Engineer: The site on protein fem-1 homolog B-like from Hydra vulgaris mixes exposed tryptophans, methionines and cysteines with asparagines and charged side chains. How does a binder cover the greasy patches without stranding the polar groups between them?

The target sequence is: MNQENKRTKIDYAAQNGRLEVIKYLHSKGYKGTEWTINYAAMNGHLEILKYLHELGYKGDKWAINCAAMNGHLEVVKYLHELGYKGTDEAIINAAIRGYLEVIKYLHELGYKGDECAFNCAAMKGHLEVLKYLHELGYKGDDLTINNAAEYGHLE

The starting minibinder, 94 residues long, is: STPLERARAIKMGELKVGYFKALIKIMELKMQAPGLPGGMKQLADNFEKLDELRKQFVKAAREKDVEKAAEVLNKINAEIEKVEKKLKEIAAAQ

A model of the two together, with the target as the first chain:
């Protein structure tokens, strides 16, 4: 149980951007986990991602979803070119965080937001995101938007 | 519209506000999880269930099914509590 949940030294290095540490640990026979790619992706470490893929590591949908949630456009592009797929959650969370260029890229790839992305961007005050989503035809729920604005609940 | 229809629309709006607050909270929890040993990995199944519940809420709201929307929102909030408890347990194990 505890060993299944323990992050390896390579996972820590991947998360924290320590490429030379990863190279050293690999030379000593240390192994990462099924999450090593995802940790590097969520923190935007593109050169580490390239190195880990050369070594045969693979991530999953969390790689794109977490990179998008954290605004790492270059990582999202790289992972997509390698055939990774995320879920629509990626574009929704990018809208909540206000990452317009990530939203645009994911939309071009066919990721779909919903009215929730629009309303959450409105509640967070991401005006550029709202304008873009409106151009795409997404619309807020008037009752929901009025309630959120009146109460100021999303801090 | 009838008084009943207006009451149901008001209730749905309240549920949607609660739902949007839950989405923000889920995103905040996802931001906390990578900072803990194995946190995102340990919580991946919980976050996948939350995404499924999100889709169920959207469907219920589109169908104007106030009762189903309320039921799903309760499940969302309960799952958020499970994530919060797991995050606290992971942090305490430091």
């Amino acid at each position: 149980m505890n060993q299944e949940n323990k992050r390896t030294k390579i996972d820590y290095a991947a998360q924290n951007g320590r490429l030379e540490v990863i190279k050293y640990l690999h030379s000593k026979g240390y192994k990462g986990t099924e999450w090593t790619i995802n940790y590097a992706a969520m923190n935007g470490h593109l050169e580490i991602l390239k190195y880990l893929h050369e070594l045969g590591y693979k991530g999953d949908k969390w790689a794109i979803n977490c990179a998008a949630m954290n605004g790492h456009l270059e990582v999202v592009k790289y992972l997509h070119e390698l055939g990774y797929k995320g879920t629509d959650e990626a574009i929704i969370n990018a809208a909540i965080r206000g990452y317009l260029e990530v939203i645009k890229y994911l939309h071009e790839l066919g990721y779909k937001g919903d009215e929730c992305a629009f309303n959450c961007a409105a509640m967070k005050g991401h005006l550029e995101v709202l304008k873009y989503l409106h151009e795409l035809g997404y619309k807020g729920d008037d009752l929901t938007i009025n309630n959120a604005a009146e109460y100021g609940h999303l801090e | 519209s009838t008084p009943l229809e207006r009451a149901r629309a008001i209730k749905m709006g309240e549920l949607k506000v609660g739902y949007f607050k839950a989405l923000i909270k889920i995103m905040e929890l996802k931001m906390q999880a990578p900072g803990l040993p194995g946190g995102m990995k340990q919580l991946a199944d919980n976050f996948e269930k939350l995404d499924e519940l999100r889709k169920q809420f959207v469907k219920a709201a589109r169908e104007k099914d106030v009762e189903k929307a309320a039921e799903v929102l309760n499940k969302i909030n309960a799952e958020i509590e499970k994530v919060e408890k797991k995050l606290k347990e992971i942090a305490a194990a430091q």

Analyst: It lays two helices across the site. All the structures and binding outcomes here come from computational predictions, and none is measured. Each step alters the template, meaning the best design so far.

Engineer: Take G13L, in the binder's first helix. What is the predicted effect on binding?

Analyst: Decline. Gly13 only grazes the target's Leu143 and Asn147. Leucine rests against both, but the binder shifts. Its Pro34 loses a backbone hydrogen bond to target Gln15, and its Lys41 and Ala44 leave target Trp35, although Pro34 now reaches that ring. The added bulk seems to win local contact at the expense of the overall fit, so Gly13 stays.

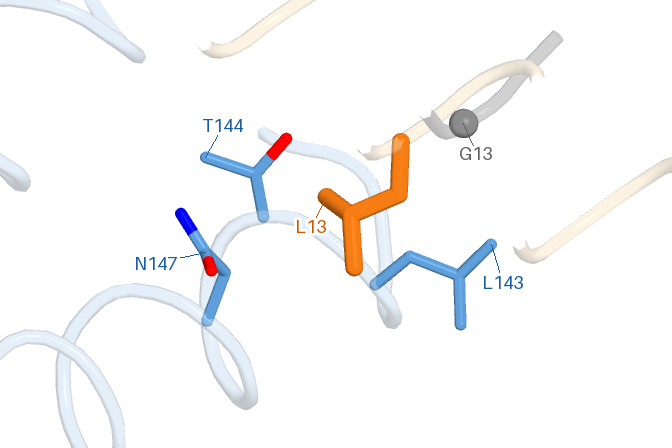
G13L is shown with the old residue in gray, the new side chain in orange, and target Leu143, Thr144 and Asn147 in blue. In every panel, a dashed line is a polar contact in that particular model; a bond that most other predictions lack is treated as absent in the text.

Engineer: Is A44Q, in the second helix, predicted to bind better, worse or the same as the template?

Analyst: About the same. Ala44 sits against the target's Trp35 and Trp62. Glutamine keeps the Trp35 contact and adds a hydrogen bond to it, but gives up Trp62, while binder Glu48 stops packing against target Lys61. The gain and losses may cancel. The template keeps alanine.

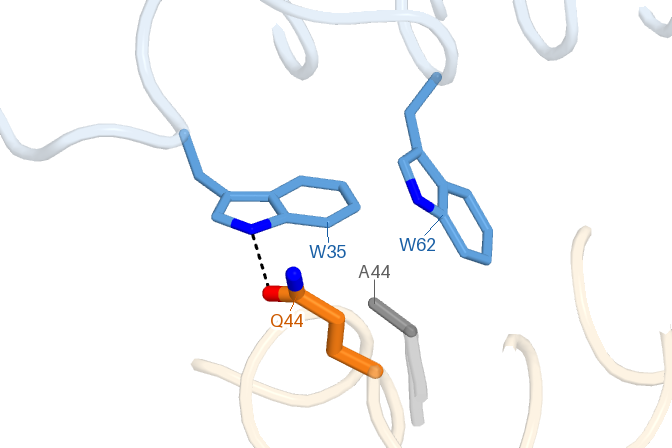
A44Q is shown beside target Trp35 and Trp62.

Engineer: Does predicted binding rise after K16R, in the first helix?

Analyst: No, it stays roughly flat. Lys16 forms a salt bridge with target Glu115, and arginine's broader charged group reaches target Asp141 as well. Surface salt bridges compete with water, which may be why the extra pairing brings no clear benefit. Lys16 remains.

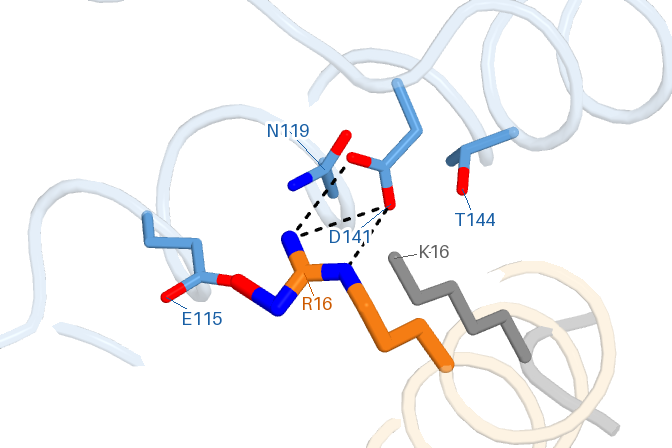
K16R is shown with target Glu115, Asn119, Asp141 and Thr144.

Engineer: Sum up the predicted consequence of P34K, at the end of the first helix.

Analyst: Improvement, and a large one. Like proline, lysine makes a backbone hydrogen bond to target Gln15 and lies against target Met42. It also packs against target Asn70 and hydrogen-bonds to it. Elsewhere, binder Lys41 trades its salt bridge with target Glu34 for packing and a backbone hydrogen bond with target Tyr39.

The new contacts could help, but so could simply removing proline, whose ring restricts the backbone and leaves no amide hydrogen for helical bonding. This step cannot separate those explanations. P34K enters the template.

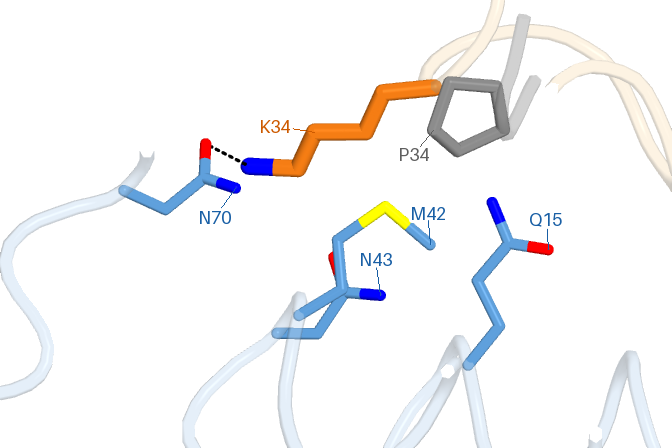
P34K is shown with target Gln15, Met42, Asn43 and Asn70.

Engineer: How is Y19D, in the first helix, expected to compare: better, worse or the same?

Analyst: Better. Tyr19 leans on target Cys116, whereas aspartate has no lasting contact with the target. Binder Arg54 now reaches Cys116 instead. Removing the ring may make room for that arrangement, since nothing suggests that the target recognizes the aspartate itself. The change is carried forward.

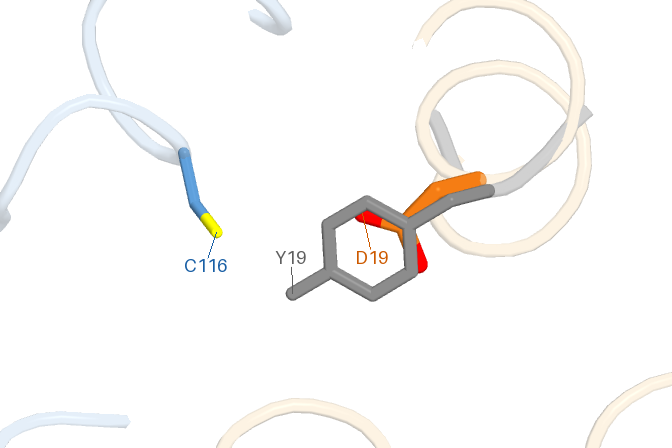
Y19D is shown near target Cys116.

Engineer: Determine whether modelled binding rises after M40V, in the second helix.

Analyst: No, it falls. Both side chains touch the target's Trp35, Met42 and Trp62, and Val40 adds a backbone hydrogen bond to target Tyr39. Farther off, some packing is gained, but binder Lys30, Met31 and Arg54 lose contacts with target Glu89, Met69 and Ile92, respectively. Flexible methionine probably fills this aromatic patch better than short, branched valine, which also tends to suit helices less well. Met40 stays.

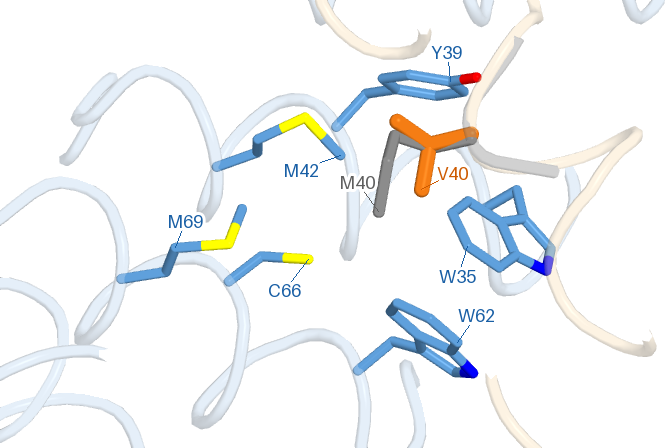
M40V is shown among target Trp35, Tyr39, Met42 and Trp62.

Engineer: Give me a word for the predicted effect of K34G.

Analyst: None, or close to it. Glycine keeps the backbone hydrogen bond to target Gln15 but loses lysine's contacts with target Met42 and Asn70. Meanwhile binder Gly38, Gly39 and Met40 gain backbone hydrogen bonds to target Tyr39. These may compensate, and the tie suggests that much of the P34K gain comes from removing proline. The template retains Lys34.

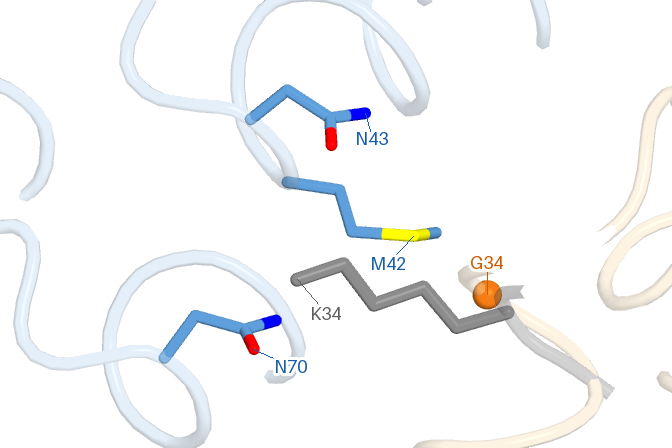
K34G is shown with target Met42, Asn43 and Asn70.

Engineer: At the same position, is K34R computed to be better, worse or the same?

Analyst: Worse. Arginine preserves the contacts with target Met42 and Asn70 and adds a hydrogen bond to target Asn43. However, the backbone bond to target Gln15 disappears, and binder Glu48 loses its packing against target Lys61 and Trp62, along with its hydrogen bond to the latter. Fitting the larger group may disturb the second helix's seating, even though the charge is unchanged. Lysine stays.

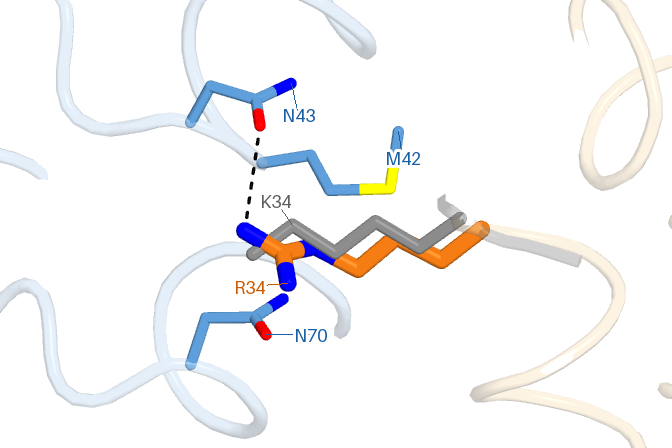
K34R is shown beside target Met42, Asn43 and Asn70.

Engineer: Is binding expected to rise with M31R, in the first helix?

Analyst: No, it falls steeply. Met31 lies against the target's Met69 and Arg97. The arginine variant cannot be placed reliably on the target, so there are no new contacts to interpret. A plausible reason is that it puts a positive charge beside Arg97, where a neutral, greasy side chain fits. Met31 is kept.

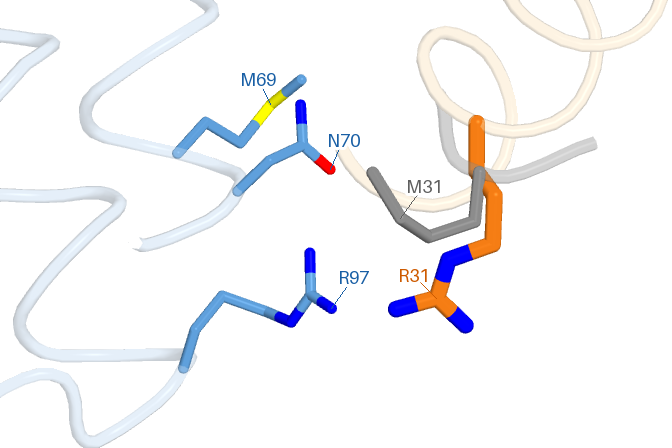
M31R is shown with target Met69, Asn70 and Arg97.

Engineer: What is the predicted verdict on I10R and K30M together, both in the first helix?

Analyst: Decline, by a wide margin. Ile10 touches target Tyr151, while arginine finds no stable partner. Lys30 lies along target Met69 and forms a salt bridge with target Glu89. Methionine keeps Met69 and adds target Trp62, but cannot pair with the acid. Despite some new packing elsewhere, binder Ile24 also leaves target Lys124, and binder Arg54 leaves target Ile92 and Cys116. Either change or both could be responsible, and neither is kept.

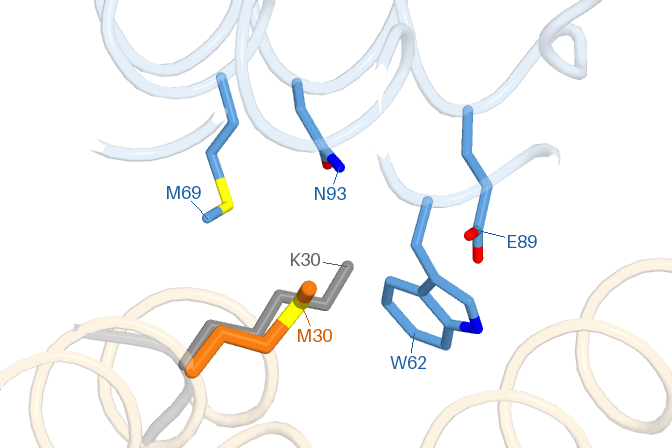
K30M is shown with target Trp62, Met69, Glu89 and Asn93.

Engineer: And I10K alone: better, worse or the same in the prediction?

Analyst: Worse. Lysine also gives up isoleucine's contact with target Tyr151. Binder Lys41 gains a salt bridge to target Asp11, but binder Lys30 loses its bridge to target Glu89, and binder Arg54 again loses its packing. A positive charge at position 10 may therefore explain part of the previous decline, though lysine is not arginine and the cost of K30M remains unknown. Ile10 stays.

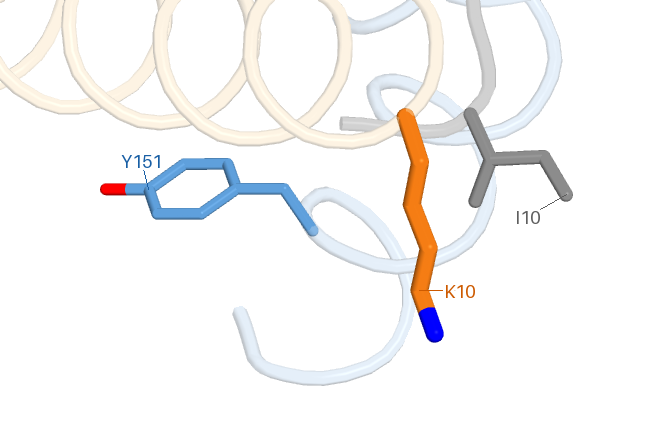
I10K is shown near target Tyr151.

Engineer: Does computed binding go up after M27V, in the first helix?

Analyst: Yes, it rises. Met27 spreads over the target's Met69, Asn93, Ile96 and Arg97, while valine touches only Ile96 and Arg97. Binder Met31 now reaches target Asn70, binder Gly38 makes a backbone hydrogen bond to target Tyr39, and binder Lys34 moves its hydrogen bond from Asn70 to target Asn43. A compact side chain here may let the neighbours settle more favorably, even though the salt bridge from binder Lys30 drops out. Val27 joins the template.

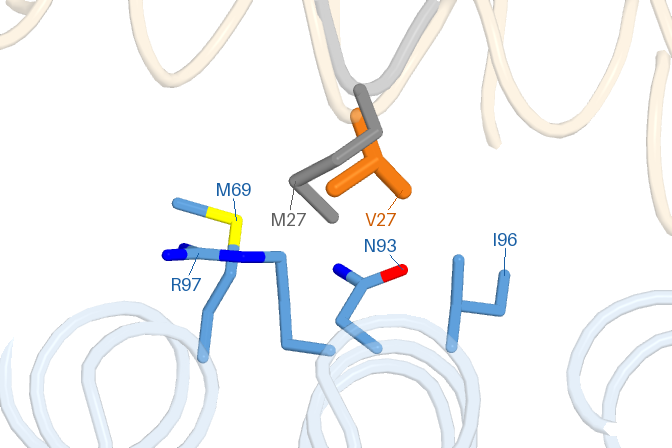
M27V is shown among target Met69, Asn93, Ile96 and Arg97.

Engineer: Describe the predicted effect of D19L with F20Y, side by side in the first helix.

Analyst: Improvement. Asp19 has no persistent target contact, and leucine only brushes target Cys116. Phe20 rests on the target's Asn119, Met123 and Leu143, whereas tyrosine covers Cys116, Asn119, Cys120 and Met123 and hydrogen-bonds to Asn119. Binder Leu23, Ile24 and Val27 gain packing too, although binder Arg54 loses its salt bridge with target Asp114.

A ring bearing a hydroxyl seems well suited to a patch of sulfur-containing side chains and an amide. Still, the changes come together, so neither earns the credit alone. Both are carried forward.

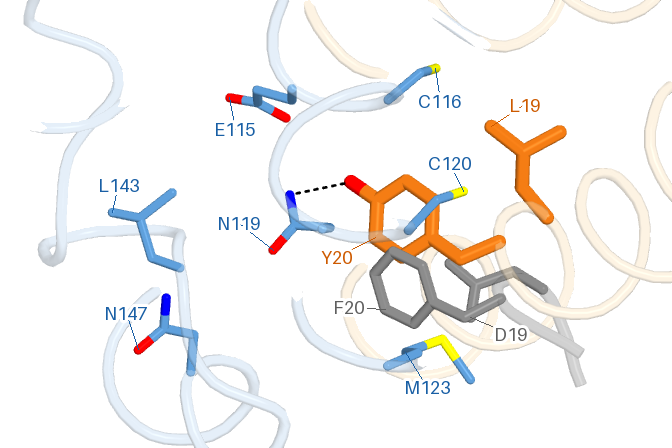
D19L and F20Y are shown with target residues including Cys116, Asn119, Cys120, Met123 and Leu143.

Engineer: Is I24V, a turn farther along, modelled as better, worse or the same?

Analyst: About the same. Ile24 meets the target's Ile96, Cys120, Met123 and Lys124. The shorter valine retains only Lys124, while binder Tyr20 gains a hydrogen bond to target Glu115. That bond may offset the lost packing, or the packing may matter less than it appears to. The template keeps Ile24.

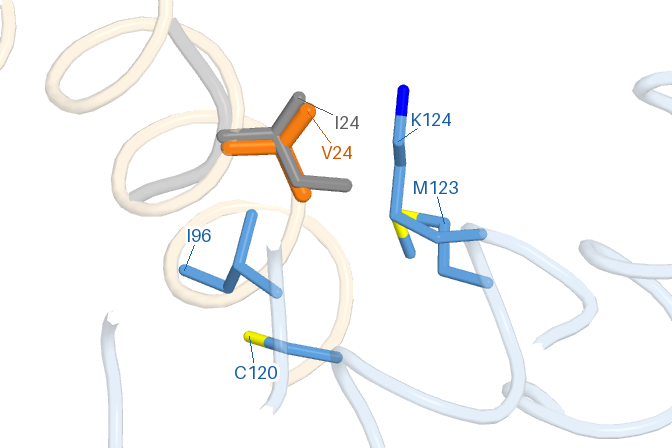
I24V is shown with target Ile96, Cys120, Met123 and Lys124.

Engineer: Determine whether predicted binding rises after I10W.

Analyst: No, it stays essentially level. In this template Ile10 no longer holds a steady contact with the target, and tryptophan establishes none either. A large ring presumably offers little without a surface to rest on. Ile10 remains.

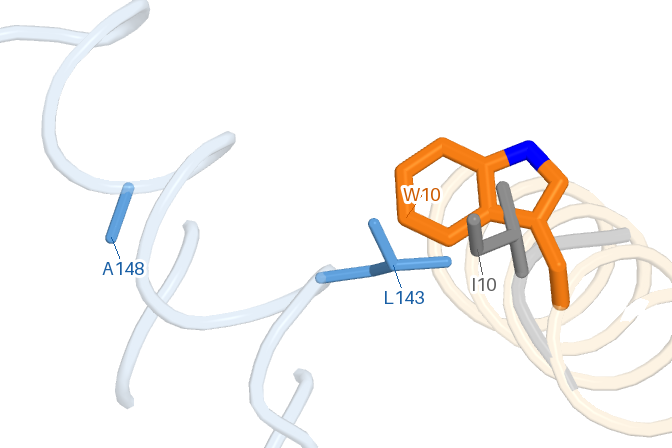
I10W is shown with target Leu143 and Ala148.

Engineer: Which design ranks highest overall?

Analyst: The one that differs from the start by Y19L, F20Y, M27V and P34K. It is predicted to bind far better than the starting design, and its interface is modelled with confidence.

Its sequence is: STPLERARAIKMGELKVGLYKALIKIVELKMQAKGLPGGMKQLADNFEKLDELRKQFVKAAREKDVEKAAEVLNKINAEIEKVEKKLKEIAAAQ

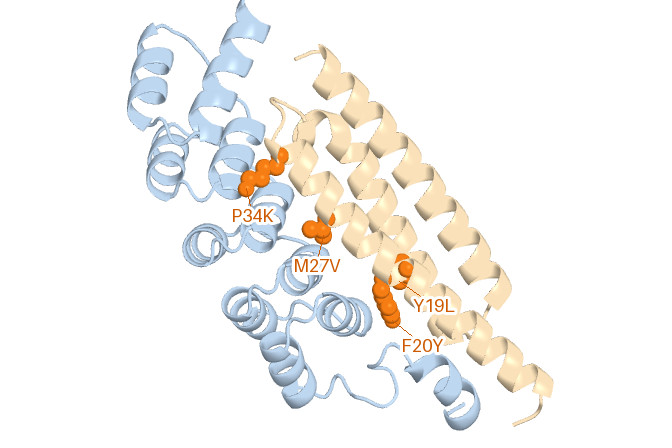
The whole final complex is shown with the target in pale blue, the binder in pale orange, and the side chains that differ from the start as orange spheres.

Engineer: So what does this target want from a binder?

Analyst: Along the first helix, the predictions favor uncharged side chains of fitting size. Tyr20, introduced together with Leu19, covers the target's Cys116 to Met123 patch with Leu23 and either isoleucine or valine at 24. Compact Val27 meets target Ile96, and Met31 lies against target Arg97. At the helix end, lysine and glycine serve about equally at 34.

On the second helix, they favor a long, flexible Met40 against the target's Trp35 and Trp62, with alanine or glutamine at 44. Binder Phe47 and Arg54 add packing, and binder Lys16, Lys30 and Glu48 pair with target Glu115, Glu89 and Lys61, though no step isolates the worth of those contacts.

The predictions disfavor proline or arginine at 34, arginine at 31, valine at 40, leucine in place of Gly13, lysine at 10, and I10R combined with K30M. Extra local contacts often fail to help, so each change is best judged by how both helices sit afterward.